# Substitutions in a minibinder against cytochrome b pre-mRNA-processing protein 3

The target is cytochrome b pre-mRNA-processing protein 3 from Alphaproteobacteria, or possibly one domain of it. Its binding site is built mostly from helices and presents a mixture of nonpolar, polar and charged side chains.

Target sequence: MLNRLFRKKISERTVAELYGAIVEQARQPVFFRDLGVPDTLEGRFETISLHAWLVMRRLAMGGPAVADFNQALFDFMFADLDFNLRELGASDMKVGERVKELASHYYGRVQAYDTGLAGTDGATLEAALDRNLYGSTLPEPEHVAAMAAYARRQLAHLEAFPVERLLAGDITFIS

Starting minibinder, 63 residues: MTVEERLEELYENMQEAFDEGDDEGFHDFKRQILQVLEENPDSDAAGIYLFKAMFINYQYIMR

The two are predicted to dock like this:
């Protein structure tokens, strides 16, 4: 109750720091070199999207108290993804069409990962990763399993990670 | 009022409803945003506010 009356504006610097940490983790060579994610622009975007899902899902569980910060983080990521889409020659698309494509792409991943994590109707996180992170490549089953194990370890780690540190732009990822 | 200004106001009301636990207000403002987006598919603002509204709705579900 009182927090809504005295809410401060979200620091853009803090949001940028947290997003930067997400991108830095997603750039780690292990995903591409050892776990077989395609080292392409698409594979890099998908690895960022996976890590964004991990962090934003964690923040979303914090309810209204953290929602404005999580929204600012999402808006920052959206601006980054939209900038990259325009750099790839999407200048022919109207803004509305480009953003709908971005929304469909990102929320398709979020739905797939959440559904796979929950195991609804026999869905698995491995199947979601194979389809969305690895795309049209034929990854080794062992790489997909290792990536799923990594994602589960990060989920458990972030669930225990102090939300106050995330709100300060401070995060550690496990390996 | 422009389409963008209308969407911004509805979005801010949706955020406030979420903050206050006003479930009926939240769903009503969501419905109004979706209607404005449907009525204005070629507006630059429509795509942006679709993306933003979908995320606050995700946070509402996950809270």
């Amino acid at each position: 109750m009182l927090n809504r009356l005295f809410r401060k504006k979200i620091s853009e610097r803090t949001v940028a720091e947290l997003y930067g940490a997400i991108v830095e983790q997603a750039r780690q060579p292990v995903f591409f070199r050892d776990l077989g994610v395609p080292d392409t622009l698409e594979g890099r975007f998908e690895t960022i999207s996976l890590h964004a899902w991990l962090v934003m899902r964690r923040l979303a569980m914090g309810g209204p108290a953290v929602a404005d910060f999580n929204q600012a983080l999402f808006d920052f990521m959206f601006a980054d993804l939209d900038f990259n889409l325009r750099e790839l020659g999407a200048s022919d698309m109207k803004v509305g069409e480009r953003v709908k494509e971005l929304a469909s792409h990102y929320y398709g991943r979020v739905q797939a990962y959440d559904t796979g994590l929950a195991g609804t109707d026999g869905a698995t996180l491995e199947a979601a990763l194979d389809r969305n992170l690895y795309g049209s490549t034929l990854p080794e089953p062992e790489h997909v399993a290792a990536m799923a194990a990594y994602a589960r370890r990060q989920l458990a780690h972030l669930e225990a990670f102090p939300v106050e540190r995330l709100l300060a732009g401070d995060i550690t990822f496990i390996s | 009022m422009t389409v963008e200004e209308r969407l911004e106001e509805l979005y801010e009301n949706m955020q406030e409803a979420f903050d206050e636990g006003d479930d009926e207000g939240f769903h009503d403002f969501k419905r109004q945003i979706l209607q404005v987006l449907e009525e204005n598919p070629d507006s630059d603002a429509a795509g942006i506010y679709l993306f933003k509204a979908m995320f606050i709705n995700y946070q509402y579900i996950m809270r």

All structures and binding effects here are computed, and it would take experiments to confirm them. Each round makes one substitution in the parent sequence, meaning the best binder design so far, and is judged against it. A substitution is carried forward only if it improves the prediction.

## Round 1: Y11G

What happens when Y11G strips a side chain from the binder's first helix? Predicted affinity decreases. The tyrosine forms a hydrogen bond with target Q71, whereas the glycine variant cannot be placed on the target with confidence. Losing that bond may be the cause, though glycine also tends to loosen a helix. The parent sequence keeps Y11.

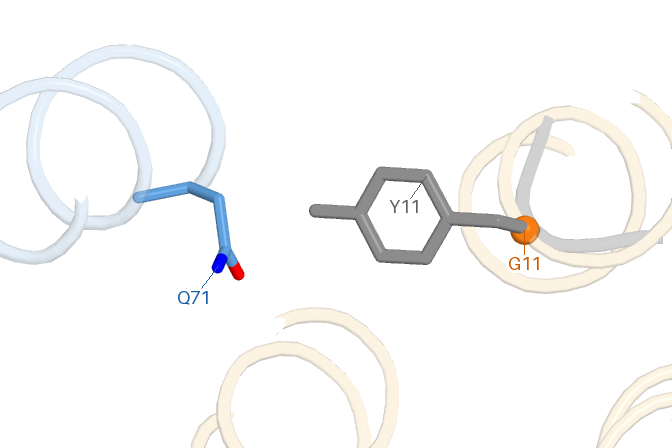
Y11G is laid onto the parent's pose near target Q71, with the old side chain in gray, the new residue in orange and the target in blue. In every panel, a dashed line is a polar contact in that particular model; some don't hold up in repeat predictions, and the text doesn't count them.

## Round 2: F51H

Can histidine stand in for phenylalanine in the binder's third helix? F51H is expected to hurt. F51 lies among target F74, F78, V99, A103 and Y107, and its backbone hydrogen-bonds to Y107. No reliable bound arrangement emerges for the variant. Histidine keeps a ring but adds polar nitrogens, which probably suit such greasy surroundings poorly.

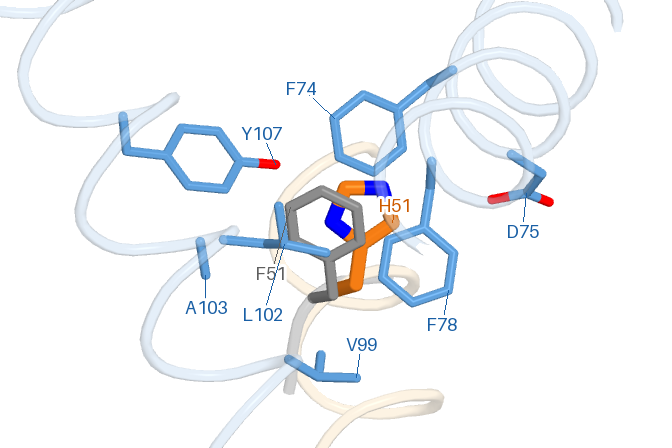
F51H is superimposed on the parent's pose among target F74, F78, V99, A103 and Y107.

## Round 3: Q59L

How does the third helix respond to trading an amide for a hydrocarbon? Q59L is predicted to diminish binding. Binder Q59 rests against target A60, A67 and N70, making hydrogen bonds to N70, Q71 and the backbone of A67. Leucine is similar in size, but its side chain can make none of those bonds, which may be why the variant's position on the target is uncertain.

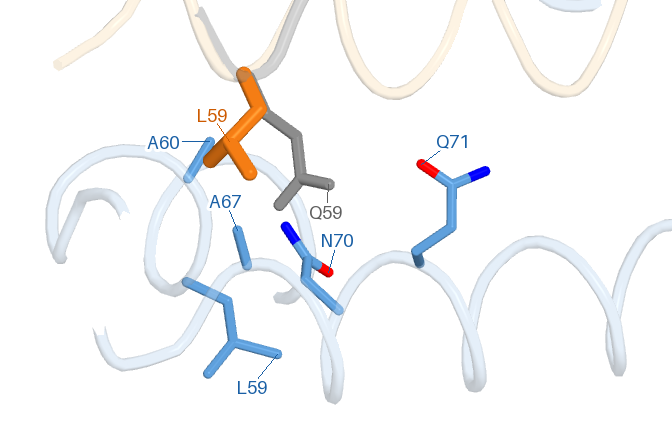
Q59L is overlaid on the parent's pose beside target A60, A67, N70 and Q71.

## Round 4: F55I

What about replacing the ring at binder position 55 with a branched chain? F55I is computed to be unfavorable. From the third helix, F55 reaches target M56, N70, Q71, F74 and Y107, while its backbone hydrogen-bonds to Y107. The model gives no dependable complex with isoleucine, which plausibly cannot cover the same surface as a broad, flat ring. The starting design remains the parent sequence.

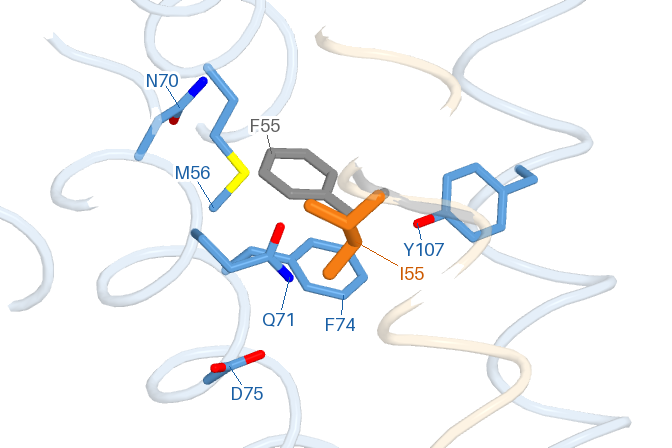
F55I is laid onto the parent's pose with target M56, N70, Q71, F74 and Y107.

## Round 5: F51M

How does methionine fare at binder position 51? F51M is predicted to boost binding, and it enters the parent sequence. M51 retains the contacts with target F74, F78, V99 and A103, although the packing and backbone hydrogen bond to Y107 disappear. The contacts alone therefore do not explain the gain. Set beside histidine, the result suggests that this pocket prefers a nonpolar occupant, and that a flexible chain may fit more comfortably than a rigid ring.

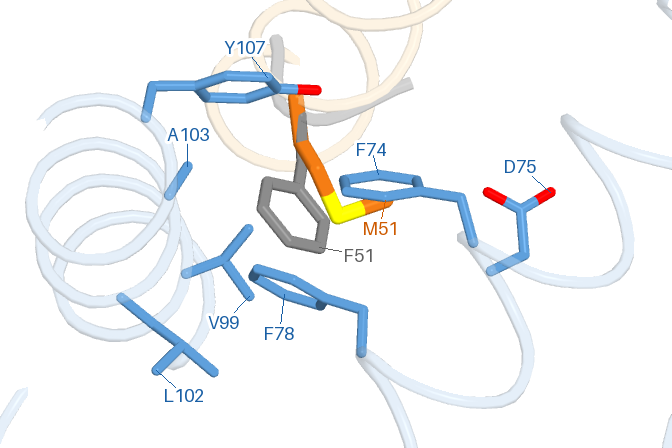
F51M is shown among target F74, F78, V99, A103 and Y107.

## Round 6: D42P

What does proline do in the loop before the binder's third helix? With D42P, the design is less likely to bind, by the model. The backbone of D42 hydrogen-bonds to target K94, but the variant's placement is too uncertain to assign contacts. Proline restricts the backbone and lacks an amide hydrogen, so it may disturb that bond or the shape of the loop. D42 stays.

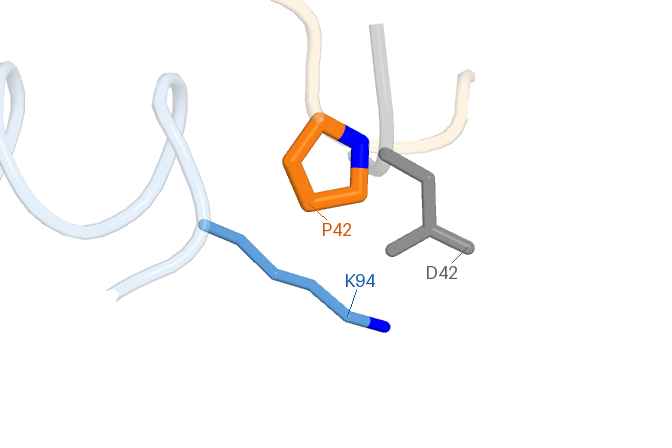
D42P is shown next to target K94.

## Round 7: M62V

Does a shorter side chain matter near the end of the third helix? M62V leaves predicted affinity about the same. Methionine touches target R57 and A60, while valine reaches only A60. Elsewhere, binder Q15 gains a backbone hydrogen bond to target R7, and binder Y58 loses contact with target A60. These shifts may be minor or may cancel, and the parent sequence keeps M62.

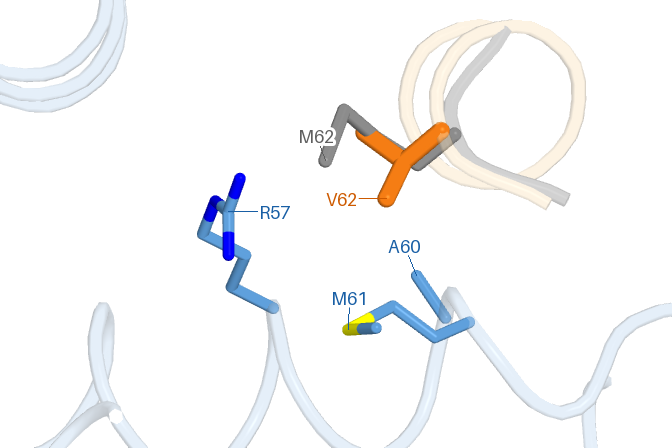
M62V appears beside target R57, A60 and M61.

## Round 8: G47A

What follows from adding one methyl group to the third helix? With G47A, predicted affinity increases greatly, and the substitution is carried forward. Glycine only grazes target G96, V99 and K100, whereas alanine sits against all three. Binder I48 also gains contact with target V99, and the backbones of binder M51 and K52 gain hydrogen bonds to target Y107 and Q71, respectively. The methyl probably fills a small gap, and alanine's preference for helices may steady the whole segment.

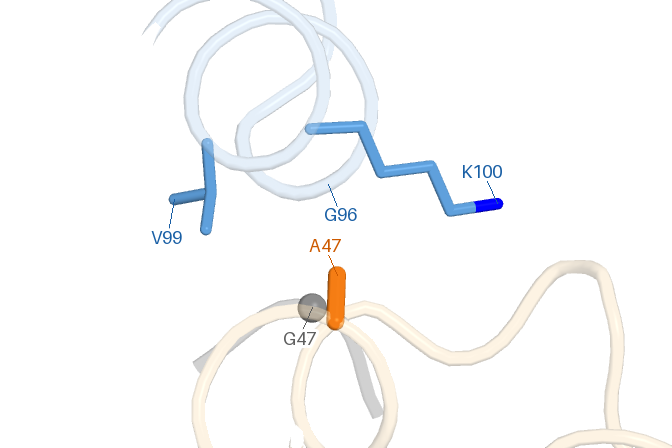
G47A is shown with target G96, V99 and K100.

## Round 9: F55V

Can valine take over at binder position 55 in this new parent sequence? F55V is computed to be strongly unfavorable. The ring that spans target M56, N70, Q71, F74 and Y107 is gone, and no trustworthy bound pose remains. Valine and isoleucine both branch close to the backbone, so their results may reflect a weaker helix as well as lost aromatic surface.

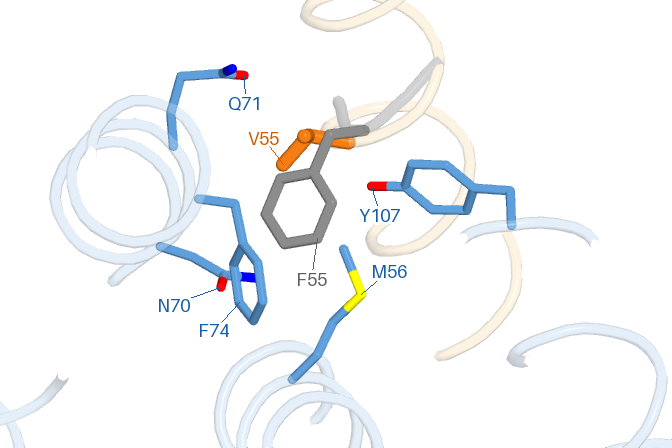
F55V is shown amid target M56, N70, Q71, F74 and Y107.

## Round 10: M62I

And isoleucine at binder position 62? M62I is computed to be roughly neutral and is not kept. The residue still touches target A60 but exchanges R57 for M61. Binder N13 gains a hydrogen bond to target R4, while binder K52 loses its backbone bond to target Q71 and binder Y58 loses contact with target A60. Taken with valine, this suggests a position that tolerates several nonpolar shapes.

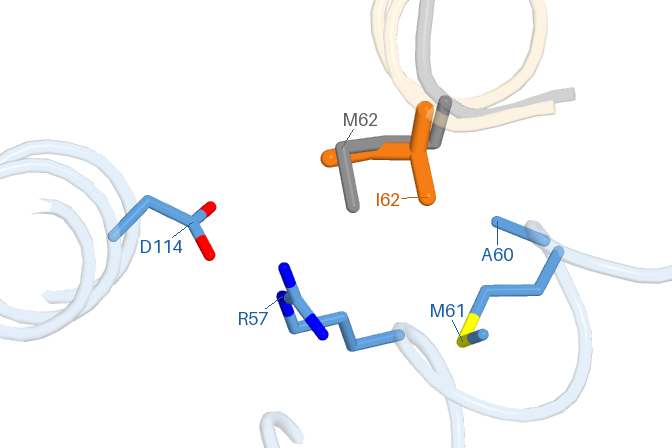
M62I appears with target R57, A60, M61 and D114.

## Round 11: Y11N

Would a small polar side chain serve at binder position 11? Y11N is expected to hurt considerably. Tyrosine hydrogen-bonds to target Q71, and with asparagine the model cannot settle on a convincing complex. Asparagine can form hydrogen bonds too, but it is much shorter. Together with glycine, it suggests that tyrosine's reach or bulk matters here.

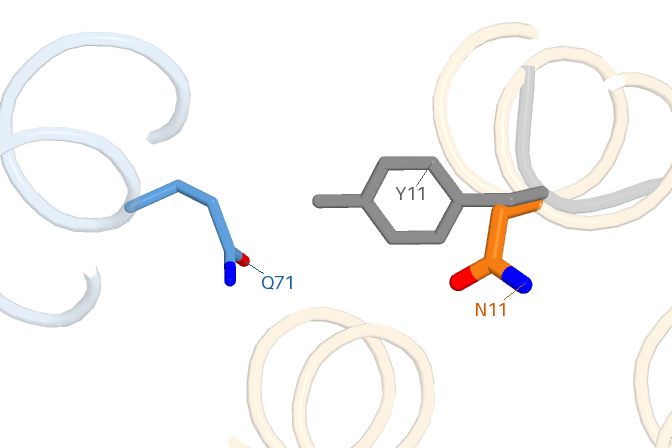
Y11N is overlaid on the parent's pose near target Q71.

## Round 12: D44W

What does a large aromatic residue do at the start of the third helix? D44W is predicted to diminish binding sharply. In the parent sequence, D44 touches target V95 and G96 and hydrogen-bonds to the backbone of G96. Tryptophan keeps only the V95 contact, and binder K52 loses its backbone bond to target Q71. The extra bulk seems a poor exchange for a compact, well-placed polar group.

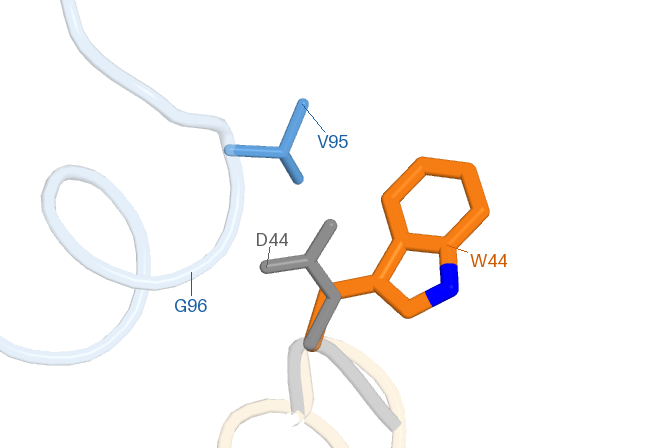
D44W is shown beside target V95 and G96.

## Round 13: E16D

Does it matter if an acidic side chain in the first helix is one carbon shorter? E16D is expected to help, and it joins the parent sequence. Glutamate merely brushes target R4 and R7, while aspartate forms salt bridges with both. Nearby, binder E9 gains a salt bridge to target R4, binder E12 gains one to target R7, and binder N13 hydrogen-bonds to target R4. Since the charge is unchanged, the gain probably comes from where that charge sits.

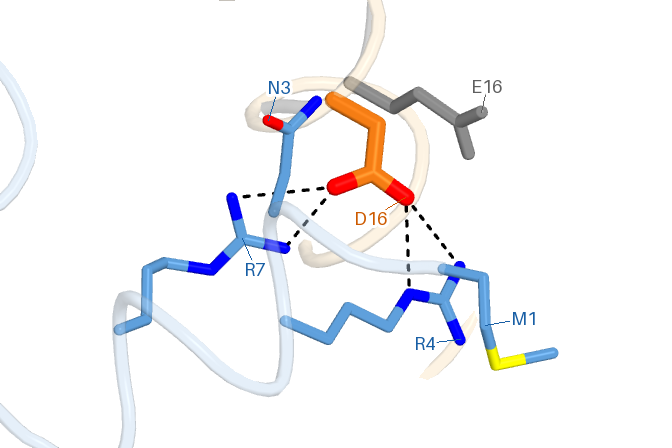
E16D is shown with target M1, N3, R4 and R7.

## Round 14: D19A

What if the acid one helical turn farther along becomes alanine? D19A makes the design more likely to bind, by the model, and is carried forward. Binder D19 forms a salt bridge with target R7 but also lies close to the negatively charged target D68. Alanine has only glancing contact with target N3 and P64. Binder E12 also loses its bridge to target R7, and binder F18 its contact with target G63. Relief from repulsion, perhaps aided by a steadier helix, appears to outweigh these losses.

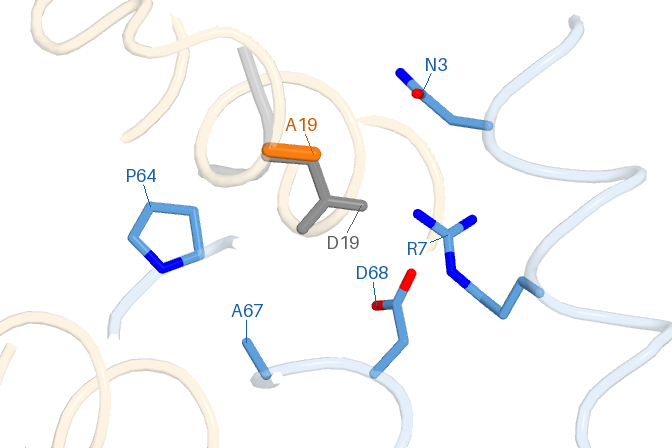
D19A appears among target N3, R7, P64, A67 and D68.

## Round 15: D44N

How does a neutral amide compare with the acid at binder position 44? D44N leaves predicted binding essentially unchanged, so D44 stays. Asparagine no longer packs against target G96, but it preserves the hydrogen bond to that residue's backbone and the contact with target V95. Considered alongside tryptophan, this suggests that small size and hydrogen bonding count for more than charge.

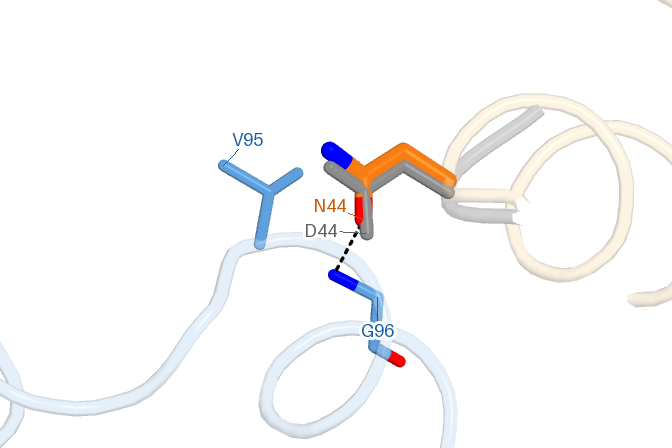
D44N is shown next to target V95 and G96.

## Round 16: I56L

Does moving a side-chain branch in the third helix change anything? I56L is expected neither to help nor to hurt appreciably, and it is not adopted. Both residues hydrogen-bond to target Q71 through their backbone, which may explain why the exchange matters little.

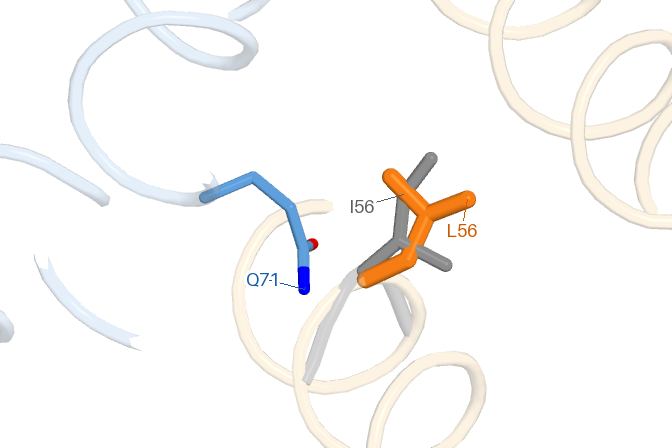
I56L is shown beside target Q71.

## The resulting design

The best design combines E16D, D19A, G47A and F51M. Its interface is modelled with confidence, and it is predicted to be far more likely to bind than the starting design.

Final sequence: MTVEERLEELYENMQDAFAEGDDEGFHDFKRQILQVLEENPDSDAAAIYLMKAMFINYQYIMR

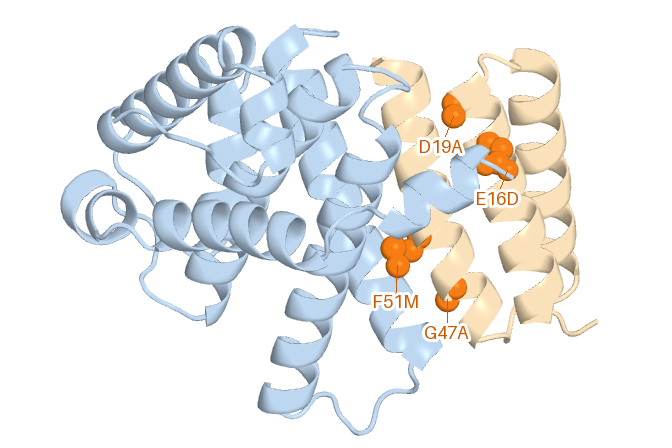
The whole final complex shows the target in pale blue and the binder in pale orange, with side chains that differ from the start as orange spheres.

## What this target wants from a binder

The predictions favor a third helix that fits closely against the target's nonpolar surface. That means alanine at binder position 47 against target G96, V99 and K100, methionine at 51 among target F74, F78, V99 and A103, and phenylalanine at 55 beside target M56, F74 and Y107. They disfavor glycine at 47, histidine at 51, and isoleucine or valine at 55.

Around this core, they favor polar groups of suitable reach: binder Y11 for target Q71, binder Q59 for target N70 and the A67 backbone, and aspartate or asparagine at binder position 44 for the target G96 backbone. Shrinking binder residue 11, or placing leucine at 59, tryptophan at 44 or proline at 42, is expected to hurt. Binder positions 56 and 62 tolerate the nonpolar alternatives tried.

On the first helix, the predictions favor acids facing target R4 and R7, notably aspartate at binder position 16, with neutral alanine at 19 near target D68. A charged residue is best judged by all its neighbors, since a salt bridge may not repay the cost of sitting beside a like charge.